# Side-chain changes in a nanobody against leucyl aminopeptidase

The surface covered by this nanobody was a patch of β-strands and adjoining loops, rich in aromatic side chains and prolines, with a few charged residues among them. It belonged to a leucyl aminopeptidase from Hyphomicrobiales, possibly a single domain of it.

Target sequence: MAESILPQRQTPKLIVVAAFDRDEEGSLQAVYGPAEQQSEERAIRTAKALAGKHAGAIAWSREANPSIGEYGEPKTLFIGGDVPDME

Starting nanobody: EVQLVESGGGLVQPGRSLTLSCAASGSTMIVIAMGWYRQAPGKQRELVAAIGVSGIRYADSVKGRFTISRDNAKNSIYLQMNSLRPEDTALYYCARIDIYGDGWSYWGQGTQVTVSS

Predicted complex (target, then binder):
């Protein structure tokens, strides 16, 4: 009797939140994270809360399979306040 | 602009150890991952080890022998290579993914590791 043990492969995602404050020179410095989040919804909630406390916060995700070194293009989930330029 | 500079390569005998270093300089963007790739003559570049927000991973061929680490204060990563074998001979590249980059966007020039009697 064969039993499937394959985990349900959701699209692997790396979901991250970071927050920033400005130093004395006016440069943005990370003061939270980058920290992985369990879901996009949680990431957005966390980033919104951090944006209320800091100069800026961002939540984003990307498809990622770290086991084979594959990382995709980032998708912005939330930006509040001042965050580093995407340039 | 980010620049990655590797060091620590050399010629060593099988069974010996080396530590590779990679220092990043330039603009301070949020780093998602940094890692080591290697390329032997006639072969494709392959991931050796990576460290980032998702934790640490190693290629199967180096697990238990190589250790990646990171020093945030020096904006550097290291690769401790123990129990070196001739098949570890390669040009080792440092690479980096930043918050806005599409995949591995920054690469160093490489440092040669040669394992031979």
């Amino acid at each position: 009797m064969a039993e499937s043990i394959l985990p349900q492969r959701q699209t692997p995602k790396l979901i991250v939140v970071a927050a920033f404050d400005r130093d004395e020179e006016g440069s943005l410095q990370a003061v939270y994270g980058p920290a992985e989040q369990q879901s996009e919804e949680r990431a957005i909630r966390t980033a919104k809360a951090l944006a209320g406390k800091h100069a800026g916060a961002i939540a984003w995700s990307r498809e990622a399979n770290p086991s084979i070194g594959e990382y995709g293009e980032p998708k912005t989930l939330f930006i509040g306040g001042d965050v580093p330029d995407m340039e | 602009e980010v620049q990655l500079v590797e060091s620590g390569g050399g010629l060593v005998q099988p069974g010996r150890s080396l530590t590779l270093s990679c220092a990043a300089s330039g603009s301070t963007m949020i780093v998602i991952a940094m890692g080591w790739y290697r390329q032997a003559p006639g072969k494709q570049r392959e991931l050796v080890a990576a460290i980032g927000v998702s934790g640490i991973r190693y290629a199967d061929s180096v697990k238990g022998r190589f250790t990646i680490s990171r020093d945030n204060a020096k904006n550097s990563i290291y690769l401790q290579m123990n129990s070196l074998r001739p098949e570890d001979t390669a040009l080792y590249y440092c690479a980096r993914i930043d918050i806005y980059g599409d995949g591995w966007s920054y690469w160093g020039q490489g440092t040669q590791v040669t394992v031979s009697s």

All structures and binding outcomes were computed, not measured. Numbering runs sequentially along each chain and follows no antibody scheme. Each candidate carried one change in the nanobody and was compared with the best design so far.

## I97→S

The predicted call on I97→S was reduced binding. In CDR3, isoleucine had rested against target Y71, whereas serine yielded no reliable model of the complex. A small polar group was probably a poor partner for that aromatic ring.

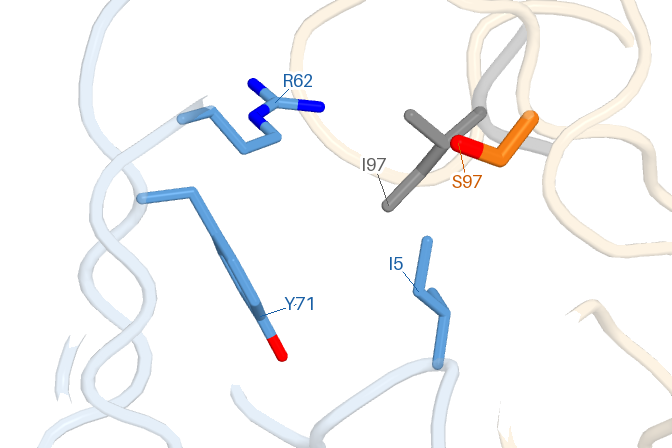
I97→S near target I5, R62 and Y71, with the old side chain gray, the new one orange and target residues blue. Here and below, any dashes link polar atoms that lie close in one sampled model; a bond that most other predictions lack is treated as absent in the text.

## V53→I

V53→I left the modelled hold on the target about as it was. This CDR2 residue kept its contact with target P34 and also reached L14. The extra carbon fitted without evident benefit, so valine stayed.

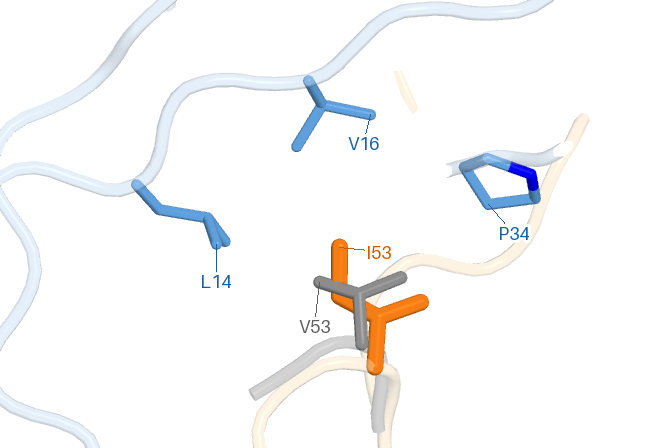
V53→I near target L14, V16 and P34.

## V31→N

V31→N was predicted to be unfavorable for binding. The CDR1 valine had only grazed target P34, yet the variant could not be placed with confidence. So faint a contact did not explain the loss.

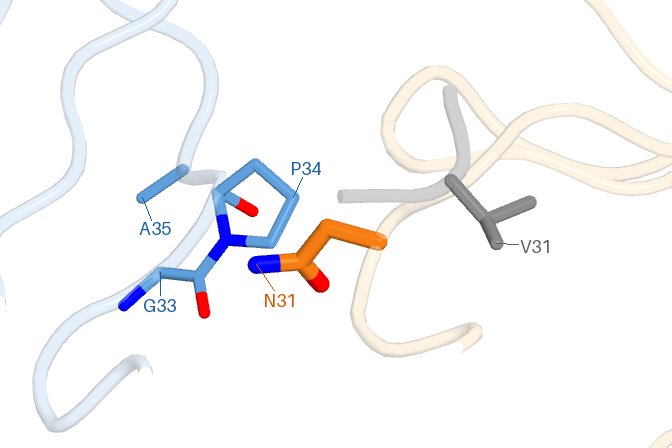
V31→N, overlaid on the earlier pose, near target G33, P34 and A35.

## I30→G

I30→G likely left complex formation unaffected, by the prediction. The CDR1 isoleucine had lain against target F20 and P34, while glycine merely brushed target A30 and P34. New contacts may have compensated: binder I32 met target P34, and binder Y37 hydrogen-bonded to the backbone of target G69. The change was not kept.

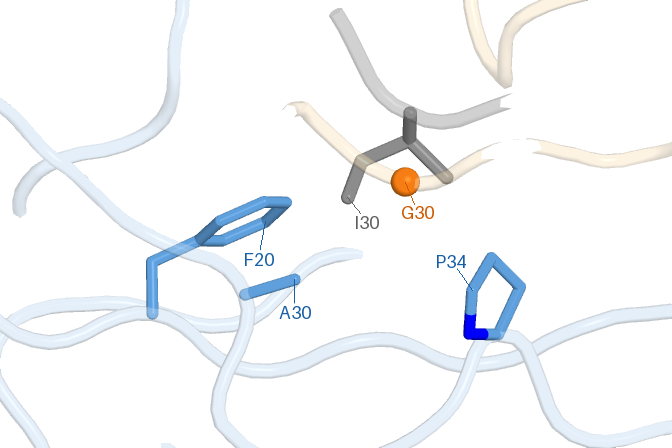
I30→G near target F20, A30 and P34.

## S54→D

As for S54→D, predicted affinity stayed about level. In CDR2, serine had touched target P66; aspartate instead met L14 and hydrogen-bonded to Y71. Binder Y37 gained a bond to target G69, while binder R57 lost its packing against target S67. The exchanges seemed to cancel, and serine stayed.

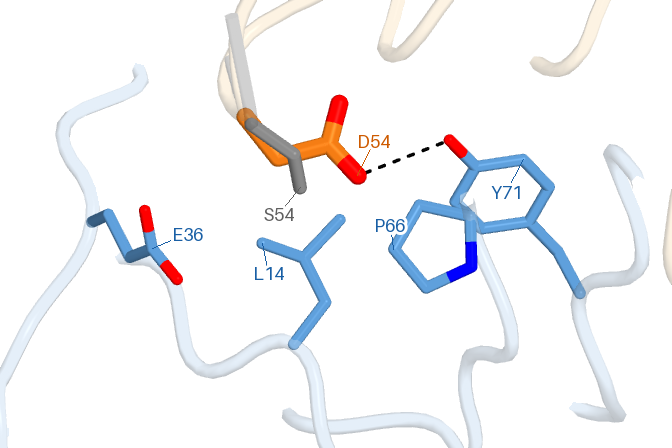
S54→D near target L14, E36, P66 and Y71.

## I97→R

When I97→R was introduced, the computed verdict was impaired binding. No dependable pose remained. Arginine replaced a compact hydrophobic partner of target Y71 with a long cation, probably unwelcome so near target R62.

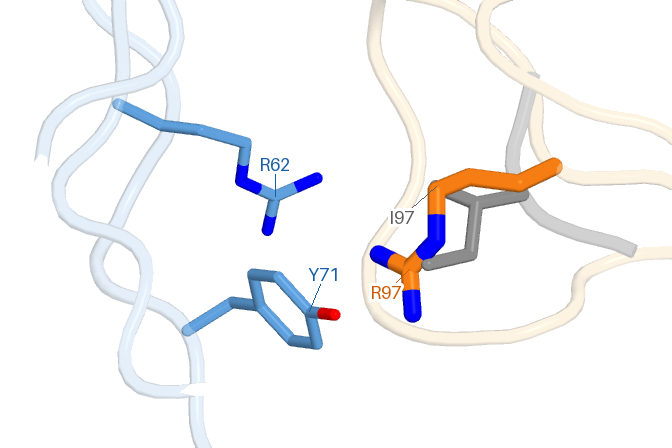
I97→R near target R62 and Y71.

## D102→N

For D102→N, the prediction was reduced binding. The CDR3 aspartate had leaned on target E73 and hydrogen-bonded to its backbone, despite their like charges. Removing a charge might have relieved repulsion, but no convincing complex emerged, suggesting that the carboxylate itself was useful.

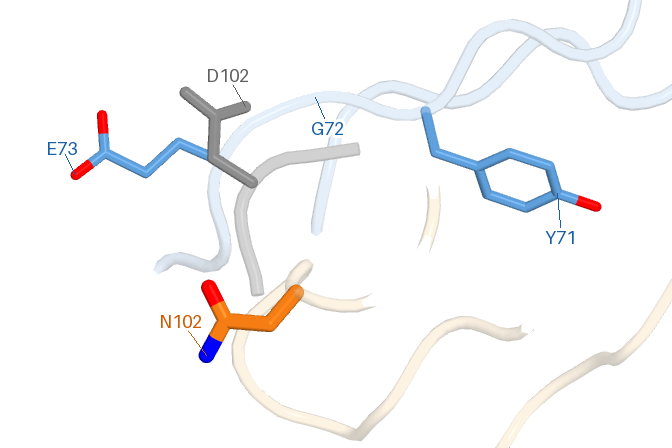
D102→N, overlaid on the earlier pose, near target Y71, G72 and E73.

## R57→N

R57→N made the predicted hold far tighter and was carried forward. In CDR2, arginine had contacted target S67 and bonded to its backbone. Asparagine bonded to the backbone of target P66 instead and nestled against both residues. A short neutral amide probably fitted this loop more closely, with less flexibility to lose on binding.

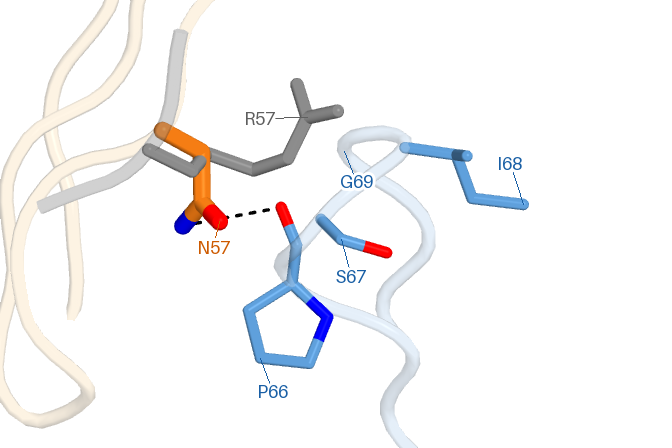
R57→N near target P66, S67, I68 and G69.

## I97→D

I97→D was unfavorable for modelled binding. Aspartate traded the contact with target Y71 for a salt bridge to target R62, but binder D98 and I99 lost their backbone hydrogen bonds to that arginine. Neither the ion pair nor new contacts with target L14 and V16 appeared to repay the cost. Like serine and arginine, aspartate pointed to a hydrophobic preference here.

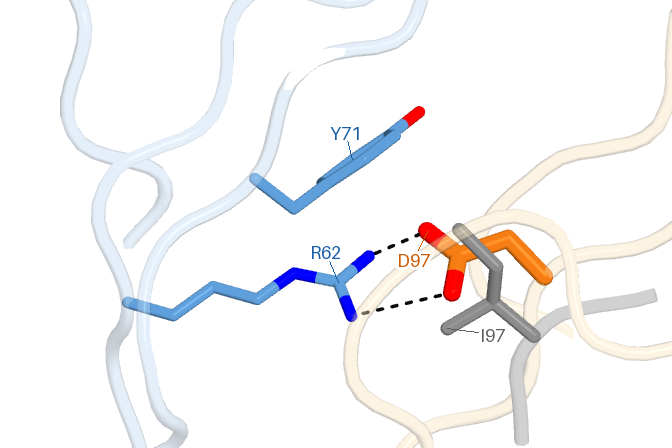
I97→D near target R62 and Y71.

## G103→W

G103→W was predicted to disfavor complex formation strongly. The CDR3 glycine had skimmed target R62, Y71 and G72. Tryptophan pressed against target E70 and Y71, but binder S54, I99 and Y100 lost interactions with target P66, W60 and I58, respectively. Its bulk may have levered the nanobody out of position.

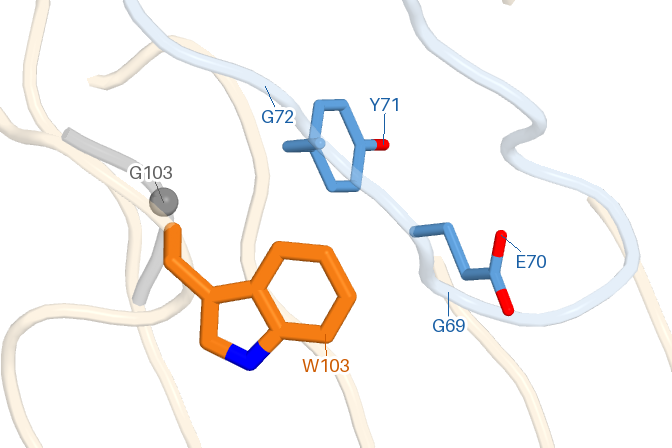
G103→W near target G69, E70, Y71 and G72.

## G101→N

With G101→N, predicted affinity improved, and the change joined R57→N. The backbone hydrogen bond from this CDR3 position to target R62 persisted. Binder I32 shifted from target W60 to Y71 and binder Y100 reached W60, while binder D98 and I99 lost backbone bonds to target R62 and W60, respectively. This mixed exchange did not clearly explain the gain, which may have come from loop shape.

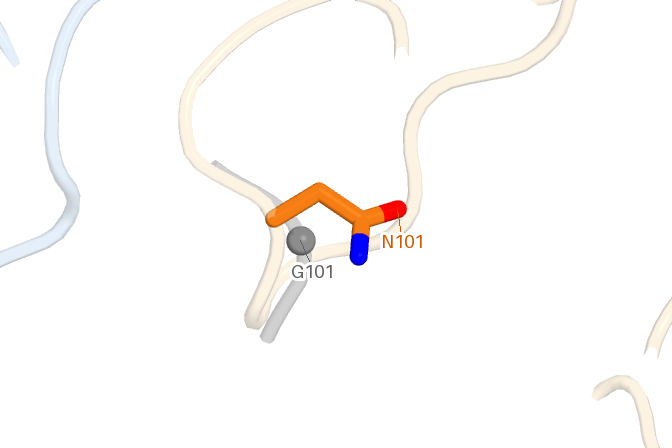
G101→N, with no target residue close enough to draw.

## I32→Y

Once I32→Y was made, the computed verdict was severe impairment. The CDR1 isoleucine had sat against target Y71, and tyrosine gave no trustworthy pose. The space there was probably too tight for a rigid ring.

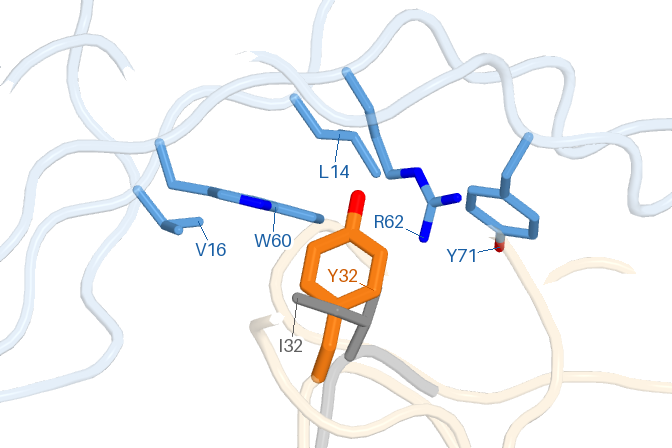
I32→Y near target L14, V16, W60, R62 and Y71.

## V53→W

The call on V53→W was greatly reduced predicted binding. Valine had fitted against target P34 and E36, but the tryptophan variant found no reliable placement. A site that tolerated isoleucine apparently could not house an indole.

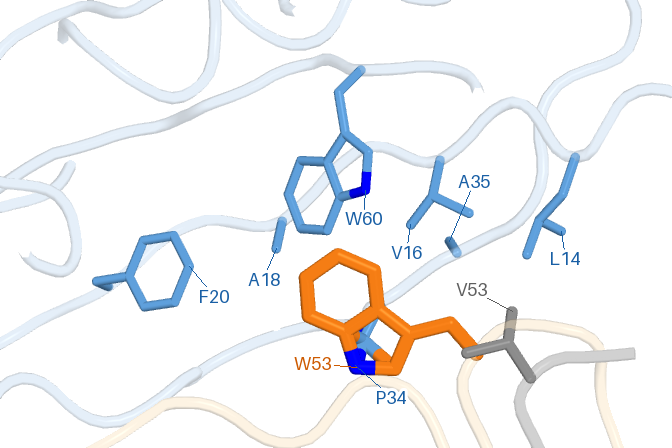
V53→W near target residues including L14, F20, P34 and W60.

## D98→Y

D98→Y left the modelled hold looser. Both residues made only glancing contact with target R62, and binder I99 even gained a contact with target I58. The interface offered no clear explanation; aspartate may have supported the shape of CDR3.

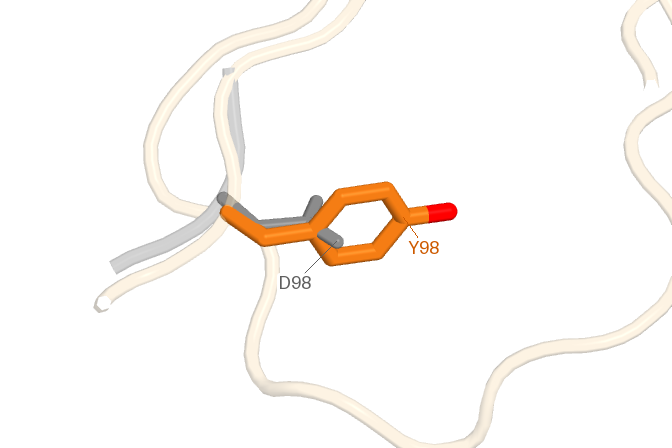
D98→Y, with no target residue close enough to draw.

## D102→L

D102→L was highly unfavorable for predicted binding, leaving no credible pose. Leucine's side chain could not reproduce aspartate's hydrogen bond to the backbone of target E73. Since asparagine had also fallen short, polarity alone seemed insufficient here.

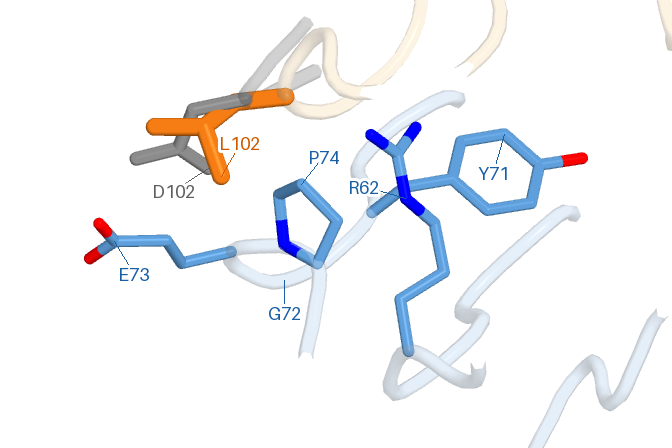
D102→L near target R62, Y71, G72, E73 and P74.

## D98→L

D98→L was expected to disfavor complex formation heavily. Where aspartate had scarcely reached target R62, leucine formed a backbone hydrogen bond to it, but binder D102 lost its bond to target E73. Together with the tyrosine result, this suggested that D98 helped organize the loop.

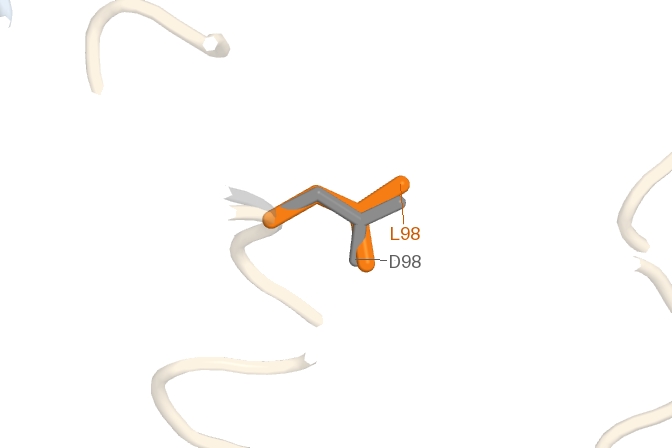
D98→L, with no target residue close enough to draw.

## I99→Y

As for I99→Y, computed affinity stayed much the same. Tyrosine preserved the contact with target W60 and the backbone bond to R62. Binder G103 gained a backbone bond with target Y71, perhaps offset by binder Y100 losing interactions with target W60, P84 and D85. Isoleucine was retained.

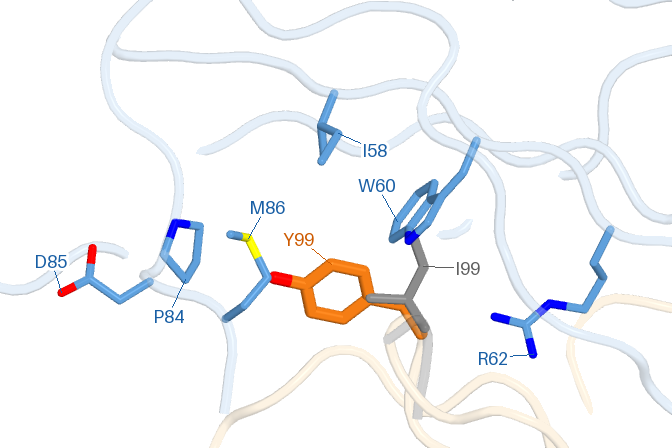
I99→Y near target residues including W60, R62 and P84.

## I30→L

When I30→L was introduced, the predicted verdict was improved binding, and the change was kept. Leucine stayed on target F20 but exchanged P34 for P84. Binder M29 reached target A30 and binder V53 moved from target E36 to L14, although binder A33 left target Y71 and binder Y100 lost its bond to P84. Branching farther from the backbone may have suited this nonpolar patch.

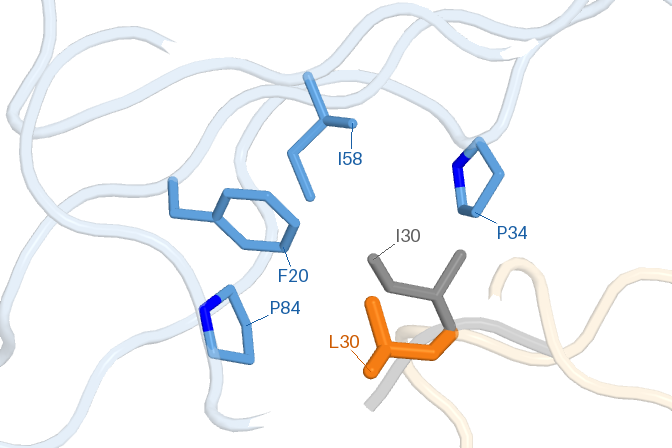
I30→L near target F20, P34, I58 and P84.

## L30→T

For L30→T, the prediction was sharply reduced binding. Leucine had spanned target F20 and P84, whereas threonine produced no reliable complex. Lost bulk alone was an unlikely cause, since glycine had been tolerated in an earlier background. A hydroxyl facing nonpolar rings may have been the greater problem.

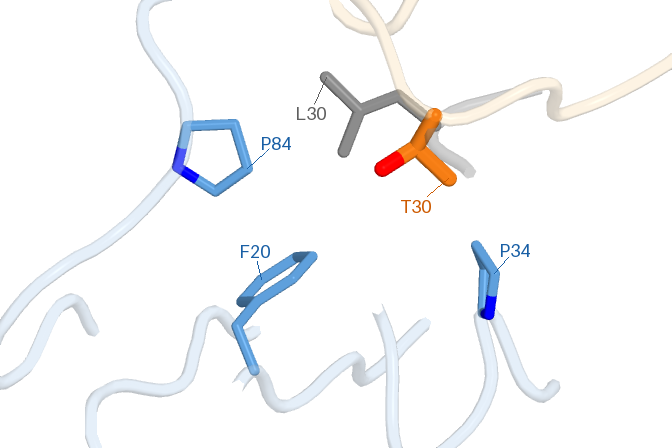
L30→T, overlaid on the earlier pose, near target F20, P34 and P84.

## I30→L/R57→N/G101→N and what the target wanted

The best design overall carried I30→L/R57→N/G101→N. It was predicted to bind far better than the start, with a confidently modelled interface.

Final nanobody: EVQLVESGGGLVQPGRSLTLSCAASGSTMLVIAMGWYRQAPGKQRELVAAIGVSGINYADSVKGRFTISRDNAKNSIYLQMNSLRPEDTALYYCARIDIYNDGWSYWGQGTQVTVSS

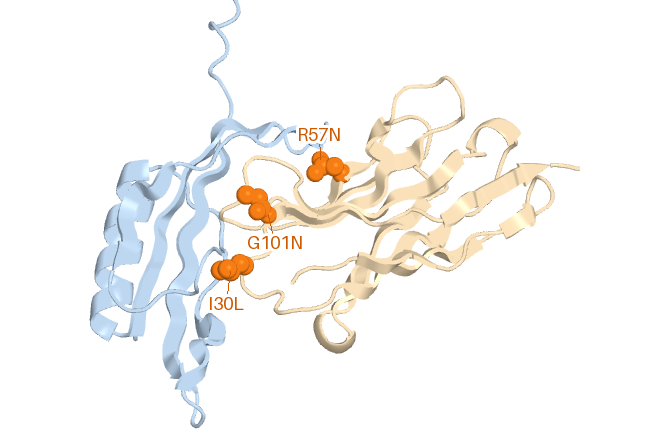
The final complex, with the target pale blue, the binder pale orange and the side chains of I30→L/R57→N/G101→N as orange spheres.

The predictions favored hydrophobic cover for the target's rings. Binder I32, I97 and W104 gathered around target Y71, binder I99 lay on target V16 and W60, and binder M29 and L30 covered target F20 and P84. Leucine did best at binder position 30 and isoleucine at 32 and 97, while 53 accepted valine or isoleucine and 99 accepted isoleucine or tyrosine.

They also favored short polar side chains that could reach the target's backbone: asparagine at binder position 57 for target P66, and aspartate at 102 for target E73, despite the like charge. The CDR3 backbone engaged target R62, and that loop fared best with D98, N101 and G103.

The predictions went against large aromatics at binder positions 32, 53 and 103, the polar replacements tried at 30, 31 and 97, and giving up either CDR3 aspartate. A new contact, even a salt bridge, was no assurance of better predicted binding when interactions elsewhere were lost.